Interviewer: The target is a DUF1830 domain-containing protein from Oscillatoriales.

Target sequence: MTIALDRLPKKQEQKFLCFYVNTTHKMQIARISNVENQYWERAVFPGERFLFEGVPEAELEIHQAQENGEIRCERFLCQDLKVDE

Starting binder: MRKRSREEFLRKFYEYFRDFVAYVIYKLREEEEGEKESREELIERHMKQFRRMIEYLFDQFKEQ

Predicted complex (target, then binder):
């Protein structure tokens, strides 16, 4: 797990645990850049999965190189990636 | 088998490295337009991801 559970704030209902898995055969870069002071990024290789902290307005960006060398970016609202427990 | 495993490692390494370089170039353009971090911070962040790529490939080919 990439997040230490004791670092999750307990006073705010806005923070929640999210899950992502790379189901493709290509390397991806996962990143959050639309929330002030919570920028992070990591490489996600085929079949890898990880947990991360989300907030309601955060978007997880998934960047992947295309055959022509350009980067495709998919965006997911972190609320849609929330772990149900 | 040893030759085949080495060739597969090299092929995957080039594929992932090429894609990684494409992302680094993309990121440099984005930061040129808006966000800035120090040169050292940028290098450190990307070197962490490169290390992860090498470790991932090592693990994949040790399991074969």
């Amino acid at each position: 797990m990439t997040i230490a559970l004791d670092r999750l704030p307990k006073k705010q209902e806005q923070k929640f645990l999210c899950f992502y898995v790379n189901t493709t055969h290509k390397m991806q870069i996962a990143r959050i850049s639309n929330v002030e002071n919570q920028y992070w990024e990591r490489a996600v290789f085929p079949g890898e999965r990880f947990l991360f902290e989300g907030v309601p307005e955060a978007e997880l960006e998934i960047h992947q190189a295309q055959e022509n060398g350009e980067i495709r970016c998919e965006r997911f609202l972190c609320q849609d990636l929330k772990v149900d427990e | 088998m040893r030759k085949r495993s080495r060739e597969e490692f090299l092929r995957k390494f080039y594929e992932y490295f090429r894609d990684f370089v494409a992302y680094v170039i993309y990121k440099l353009r984005e930061e040129e337009e808006g966000e800035k971090e120090s040169r050292e911070e940028l290098i450190e962040r990307h070197m962490k991801q490169f290390r992860r790529m090498i470790e991932y490939l090592f693990d994949q080919f040790k399991e074969q």

Designer: Every structure and binding outcome here is a computed prediction, not a measurement.

Interviewer: Does the binder gain or lose affinity with Tyr23 to Lys and Arg45 to Lys?

Designer: It loses a great deal, in the prediction. On the first helix, Tyr23 packs against the target's Ile29 and His63 and hydrogen-bonds to its Glu41. On the second, Arg45 forms a salt bridge with that glutamate. The mutant has no reliable pose, so neither lysine can be singled out.

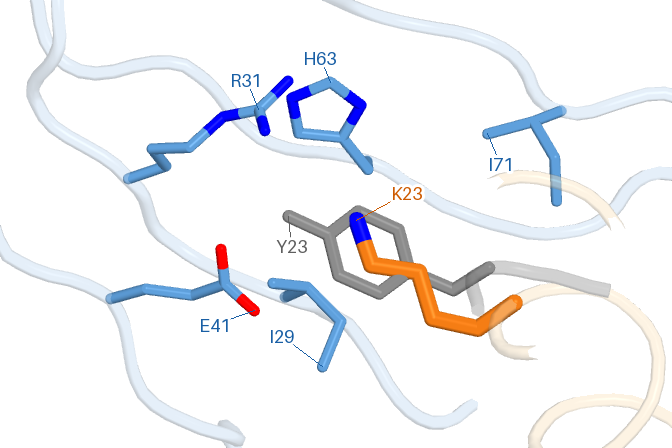
Tyr23 to Lys near the target's Ile29, Glu41 and His63, with the old side chain gray, the new one orange and target residues blue. In every panel, a dashed line is a polar contact in that particular model; the text goes by what most predictions agree on, which may be fewer bonds.

Interviewer: Would Gln49 to Leu loosen its grip?

Designer: No, the predicted grip tightens, and this becomes the parent. Gln49, on the second helix, hydrogen-bonds to the target's backbone at Glu41 and Ala43. Leucine gives that up and packs against the target's Ile29, Glu41 and Arg42, suggesting that nonpolar contact is worth more here.

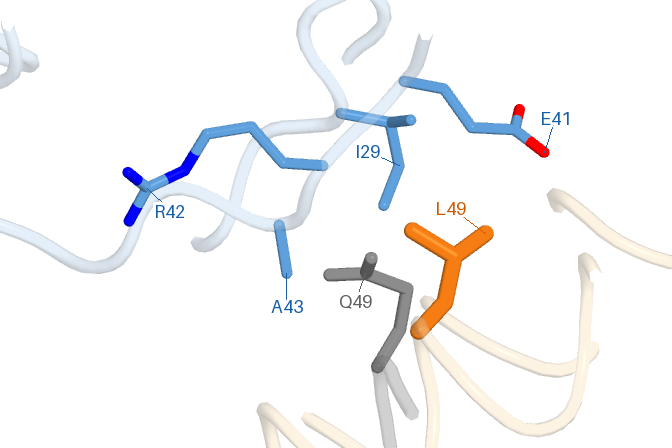
Gln49 to Leu beside the target's Ile29, Glu41, Arg42 and Ala43.

Interviewer: Can I order Tyr16 to Arg with Arg52 to Ser without losing binding?

Designer: No, predicted binding drops sharply, with no dependable pose. The parent's Tyr16 covers the target's Met27, Phe45 and Pro46, a nonpolar patch that probably suits a charge poorly. But Arg52's salt bridge to the target's Glu48 is removed too.

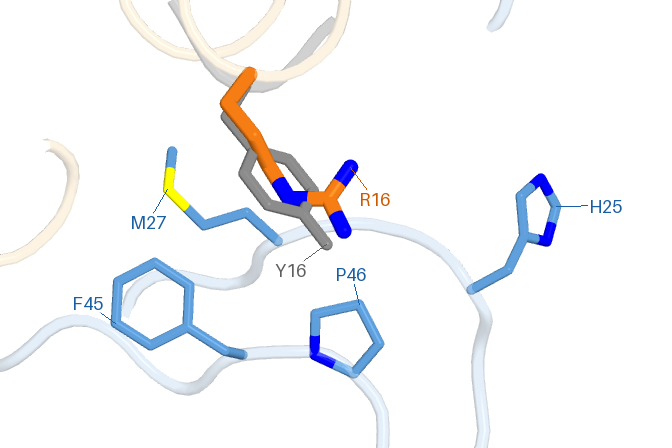
Tyr16 to Arg near the target's Met27, Phe45 and Pro46.

Interviewer: Should I prioritize Leu49 to Trp with Met53 to Ser?

Designer: No, modelled binding falls steeply. Tryptophan keeps leucine's partners and serine still touches the target's Phe45, but the binder's Tyr16 loses Phe45, and its Arg45 loses the target's Tyr39. The bulky ring may displace its neighbours, though serine could also contribute.

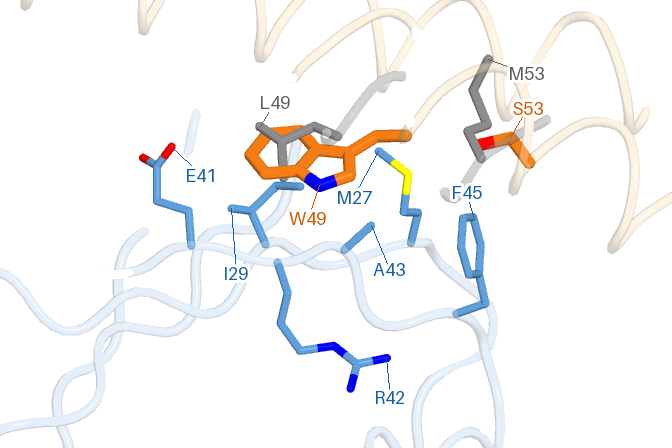
Leu49 to Trp and Met53 to Ser near the target's Ile29, Ala43 and Phe45.

Interviewer: With Glu15 to Asp, Glu30 to Arg and Arg45 to Leu, does it bind more or less avidly than the parent?

Designer: About equally, by prediction. Position 15 hardly reaches the target anyway. Salt bridges to the target's Arg31 and Glu41 disappear, although Leu45 packs against Glu41, so neither bridge seems essential.

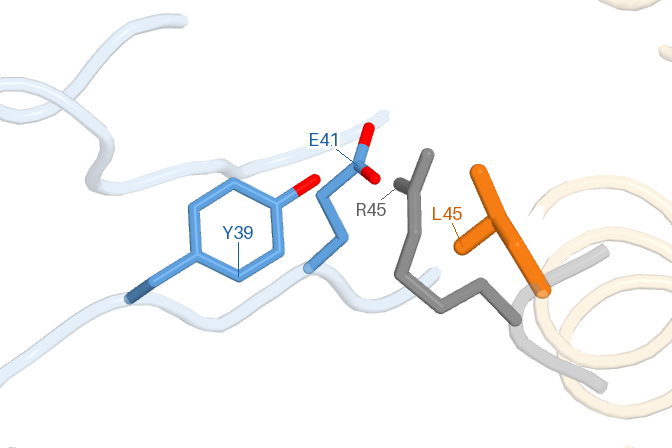
Arg45 to Leu beside the target's Tyr39 and Glu41.

Interviewer: Should we expect Tyr23 to Thr to improve it?

Designer: No, expect no meaningful change. Threonine loses the hydrogen bond to the target's Glu41 but still packs against its Ile29 and His63. The binder's Phe20, Tyr26 and Lys27 gain contacts, which may compensate. The parent keeps tyrosine.

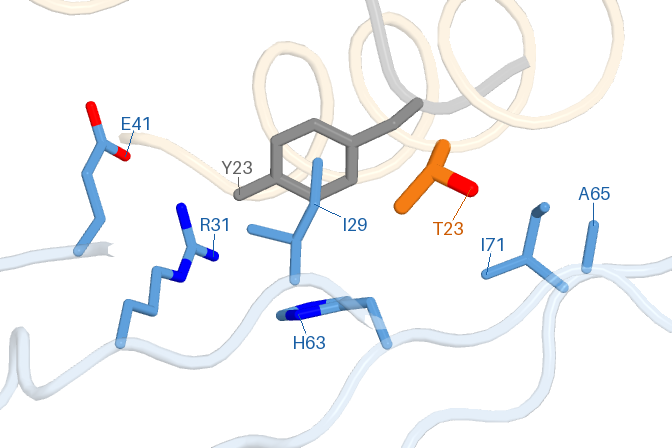
Tyr23 to Thr near the target's Ile29, Glu41 and His63.

Interviewer: Do Tyr16 to Gly and Glu31 to Met gain or lose affinity?

Designer: The predicted loss is large, and no convincing pose emerges. The binder's Glu31 has no steady contact here, so I suspect glycine, which leaves the target's Met27, Phe45 and Pro46 uncovered and tends to weaken helices.

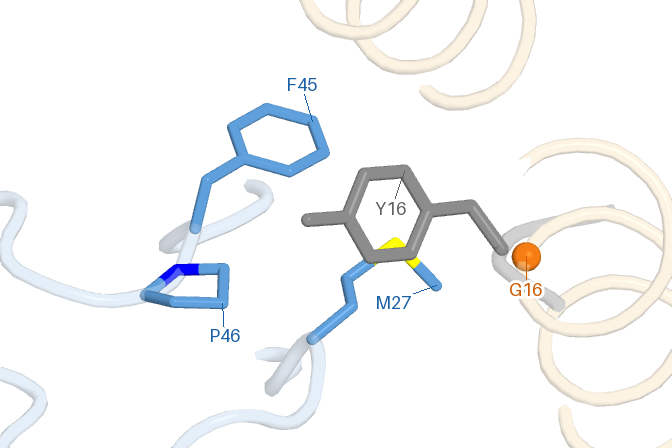
Tyr16 to Gly beside the target's Met27, Phe45 and Pro46.

Interviewer: Would Lys3 to Leu, Phe20 to Leu and Gly34 to Thr loosen the grip?

Designer: No, the modelled grip tightens, and all three enter the parent. Phe20 only grazes the target's Met27, whereas the more flexible leucine settles against it. Positions 3 and 34 make no lasting target contact. Better fit at 20 is plausible, but nothing isolates it.

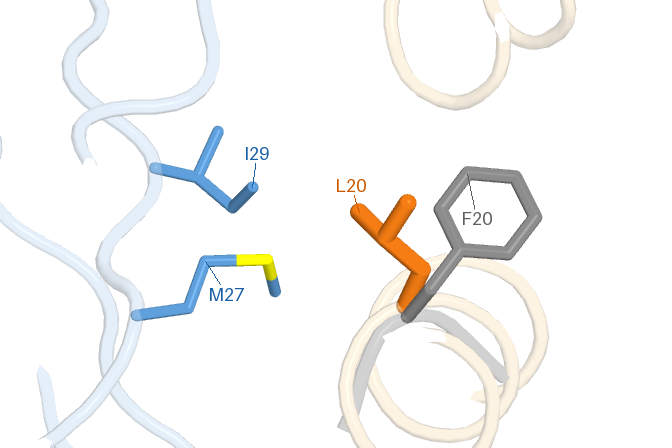
Phe20 to Leu beside the target's Met27 and Ile29.

Interviewer: Is it safe to order Arg6 to Leu with Gln60 to Lys?

Designer: Yes, predicted binding holds steady. Neither position, one on each helix, engages the target before or after, and the parent stays.

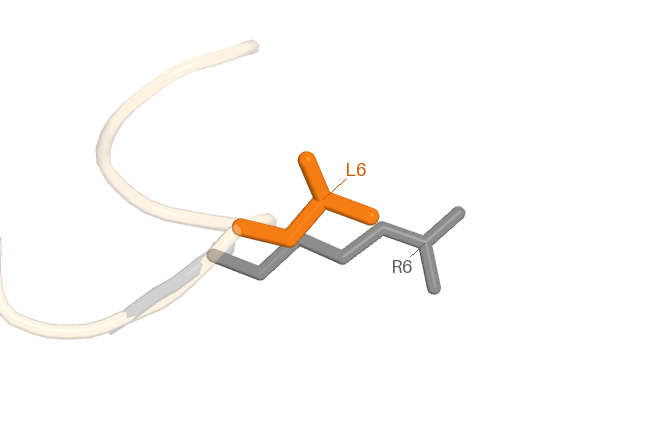
Arg6 to Leu, with no target residue close enough to draw.

Interviewer: Does Tyr16 to Phe with Tyr23 to Thr deserve priority?

Designer: Not particularly, since computed binding is about unchanged. Phenylalanine keeps the target's Met27, Phe45 and Pro46, suggesting that the ring matters more than the hydroxyl. Threonine again loses the target's Glu41, which the binder's Lys27 picks up in a salt bridge.

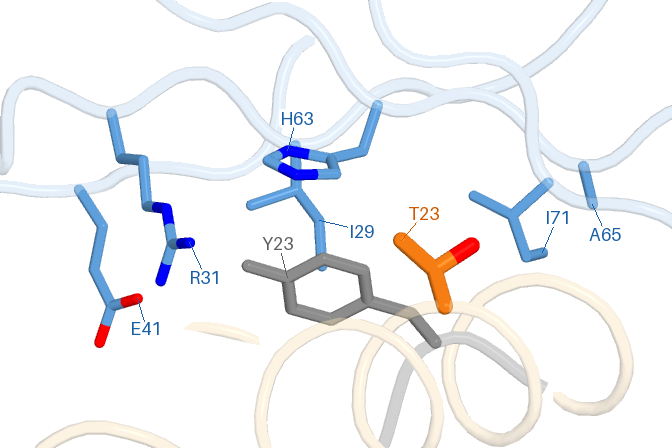
Tyr23 to Thr near the target's Ile29, His63 and Ile71.

Interviewer: Do Tyr16 to Arg, Tyr23 to Gln and Lys27 to Arg make it more or less avid?

Designer: Far less, the prediction says, with no trustworthy pose. Position 27 remains positive near the target's Arg31, while both tyrosines give way to flexible polar side chains. Losing their nonpolar packing is the likely cost.

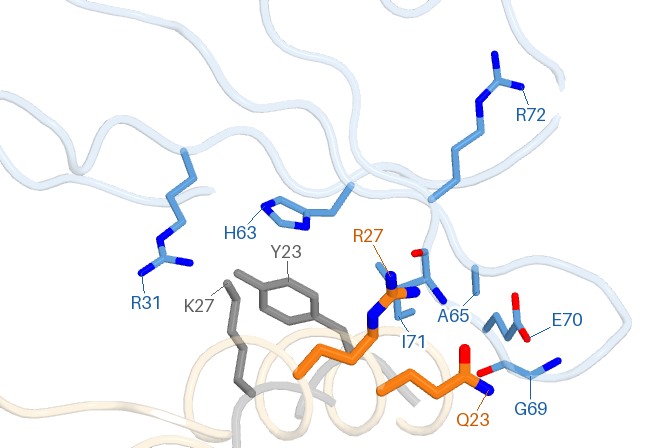
Tyr23 to Gln and Lys27 to Arg, laid onto the parent's pose, near the target's Arg31, His63 and Ile71.

Interviewer: Should Arg6 to Leu alone bring an improvement?

Designer: No real change is expected. Neither side chain holds the target, and the binder's Arg52 slips off the target's Ala43 at no apparent cost.

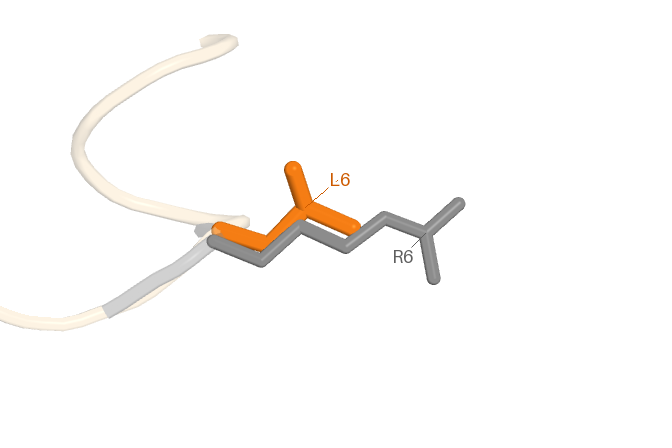
Arg6 to Leu, with no target residue within drawing range.

Interviewer: Does Glu33 to Tyr gain or lose affinity?

Designer: Neither, as modelled. The ring finds no steady partner from this late position in the first helix, and neither does the glutamate. Packing shifts elsewhere with no net benefit.

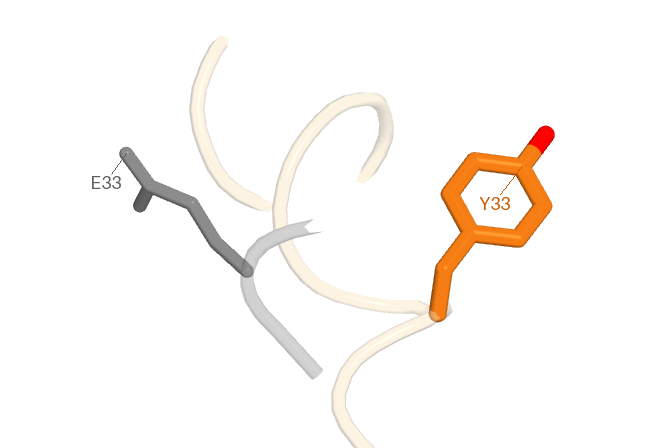
Glu33 to Tyr, with the old binder laid onto the new pose and no target residue near enough to draw.

Interviewer: Would Met53 to Thr with Phe58 to Tyr weaken its hold?

Designer: No, the predicted hold strengthens, making this the parent. Threonine packs against the target's Phe45 as methionine does, and position 58 stays out of contact. The binder's Asp19 gains packing on the target's Met27, and its Arg45 on the target's Glu41. The helices may seat better, but I cannot credit either mutation alone.

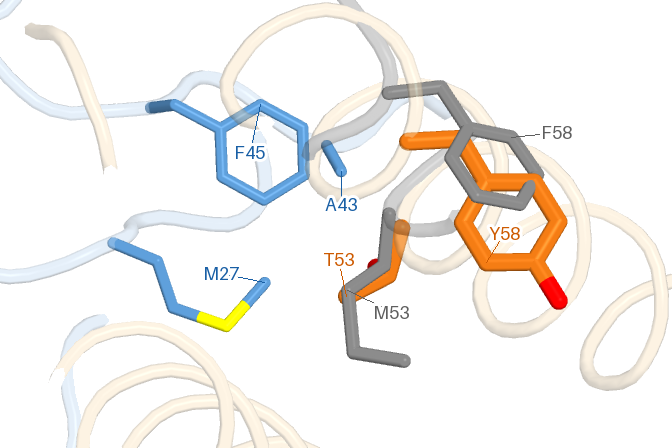
Met53 to Thr and Phe58 to Tyr, shown with the target's Met27, Ala43 and Phe45.

Interviewer: Can I order Lys12 to Glu, Phe17 to Ala and Ile54 to Val without worry?

Designer: No, binding is predicted to drop heavily. The contacts don't explain it, as none of these positions steadily touches the target. Shrinking Phe17 and Ile54 may loosen the packing between the binder's own helices.

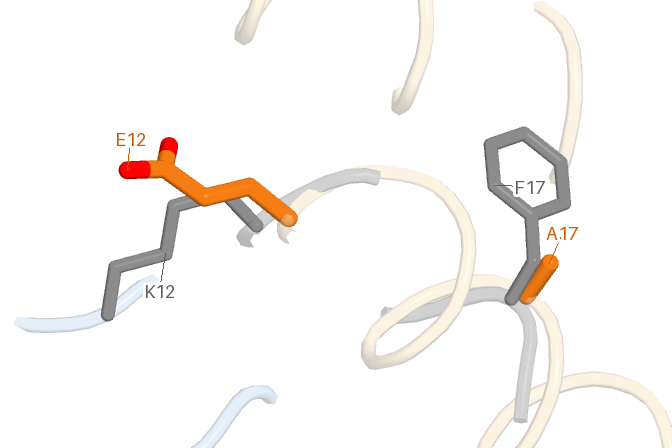
Lys12 to Glu and Phe17 to Ala, with no target residue close enough to draw.

Interviewer: Should I prioritize Arg4 to Glu, Tyr16 to Asn and Thr53 to Met?

Designer: No, computed binding falls a long way. Asparagine keeps the target's Phe45 but loses its Met27 and Pro46, probably being too small and polar to span them. Position 4 makes no steady contact, and restoring Met53 undoes part of a favorable pair.

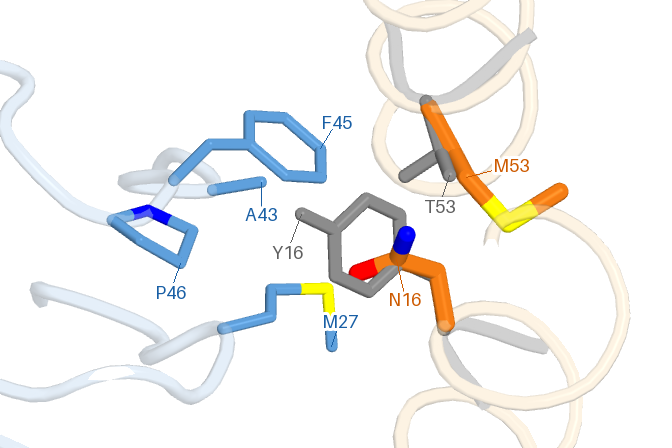
Tyr16 to Asn and Thr53 to Met near the target's Met27, Phe45 and Pro46.

Interviewer: Is it more or less avid with Tyr16 to Gly, Tyr23 to Arg and Thr53 to Met?

Designer: Much less in the model, which finds no credible pose. Both rings leave their nonpolar patches, and arginine may bring an unwelcome charge near the target's Arg31. The effects cannot be separated.

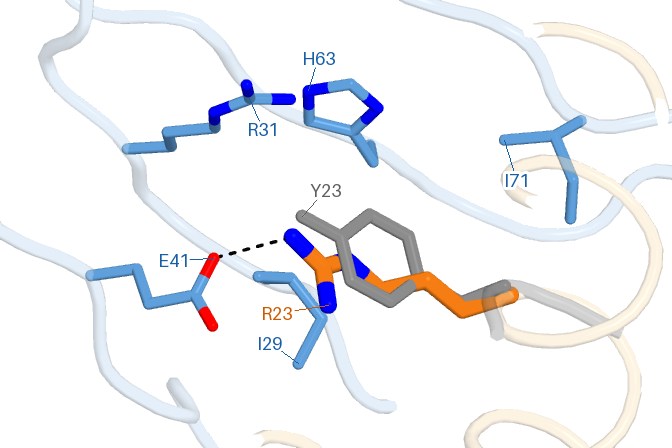
Tyr23 to Arg near the target's Ile29, Arg31, Glu41 and His63.

Interviewer: Should we expect an improvement from Glu32 to Leu?

Designer: No, expect much the same binding. Neither residue engages the target from this spot on the first helix, so the added nonpolar surface apparently goes unused.

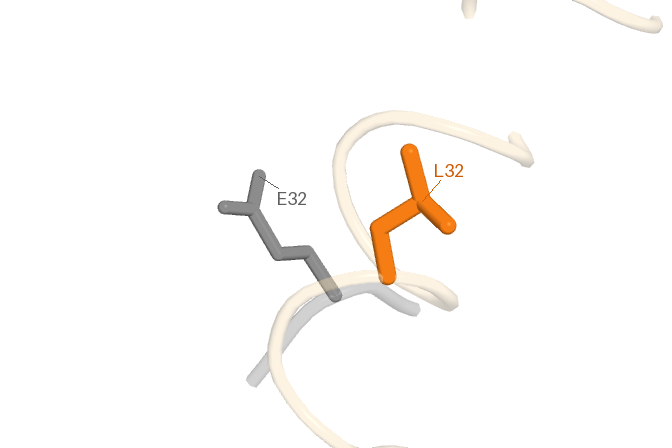
Glu32 to Leu, with no target residue near enough to draw.

Interviewer: Do Leu20 to Val, Tyr23 to Asp and Lys27 to Arg gain or lose affinity?

Designer: They lose a lot of predicted affinity. Aspartate forms a salt bridge with the target's Arg31 but gives up its Glu41 and His63. Valine no longer reaches the target's Ile29, and arginine loses lysine's hydrogen bond to His63. The new bridge seems unable to repay that lost contact.

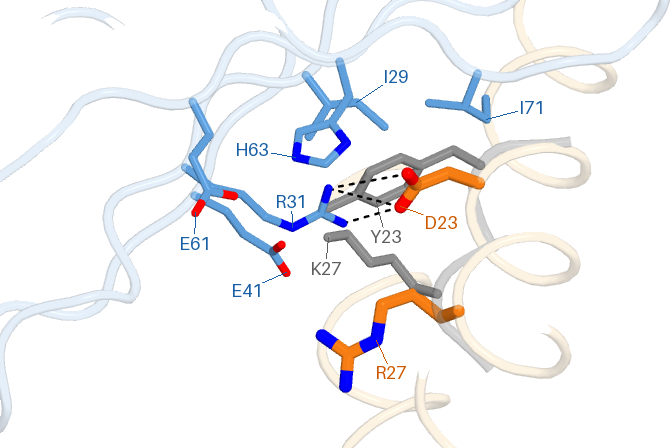
Tyr23 to Asp and Lys27 to Arg near the target's Ile29, Arg31, Glu41 and His63.

Interviewer: Which design comes out best?

Designer: The parent carrying Lys3 to Leu, Phe20 to Leu, Gly34 to Thr, Gln49 to Leu, Met53 to Thr and Phe58 to Tyr. It is predicted to bind far better than the starting binder, with a confidently modelled interface.

Final binder: MRLRSREEFLRKFYEYFRDLVAYVIYKLREEEETEKESREELIERHMKLFRRTIEYLYDQFKEQ

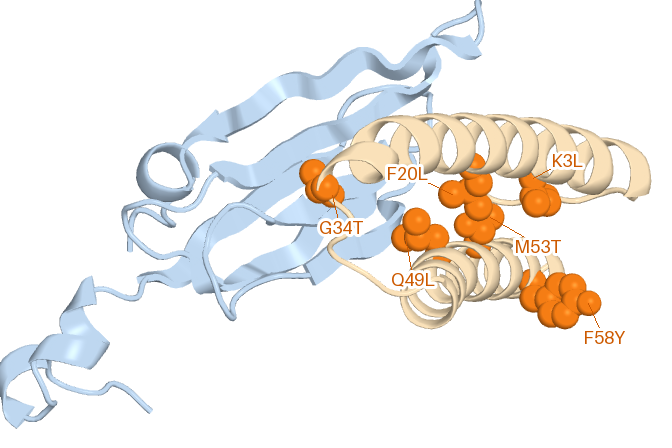
The whole final complex, with the target pale blue, the binder pale orange and side chains that differ from the start as orange spheres.

Interviewer: What does this target want from a binder?

Designer: The predictions favor close nonpolar packing from both helices. Binder position 16 suits an aromatic ring, tyrosine or phenylalanine, over the target's Met27, Phe45 and Pro46. Position 23 takes tyrosine or threonine against the target's Ile29 and His63. Leucine is favored at 49, beside that same Ile29. Leucine at 20 and threonine at 53, on the target's Met27 and Phe45 respectively, are favored too, though each arrives with other mutations.

The binder's Asp19, Arg45 and Arg52 form salt bridges with the target's Lys26, Glu41 and Glu48, but the bridge from 45 appears dispensable.

On evidence from combined mutations, the predictions argue against glycine, asparagine or arginine at 16, charged residues or glutamine at 23, tryptophan at 49 with serine at 53, and shrinking Phe17 and Ile54. Adding leucine or tyrosine away from the interface, at 6, 32 or 33, brings no predicted gain.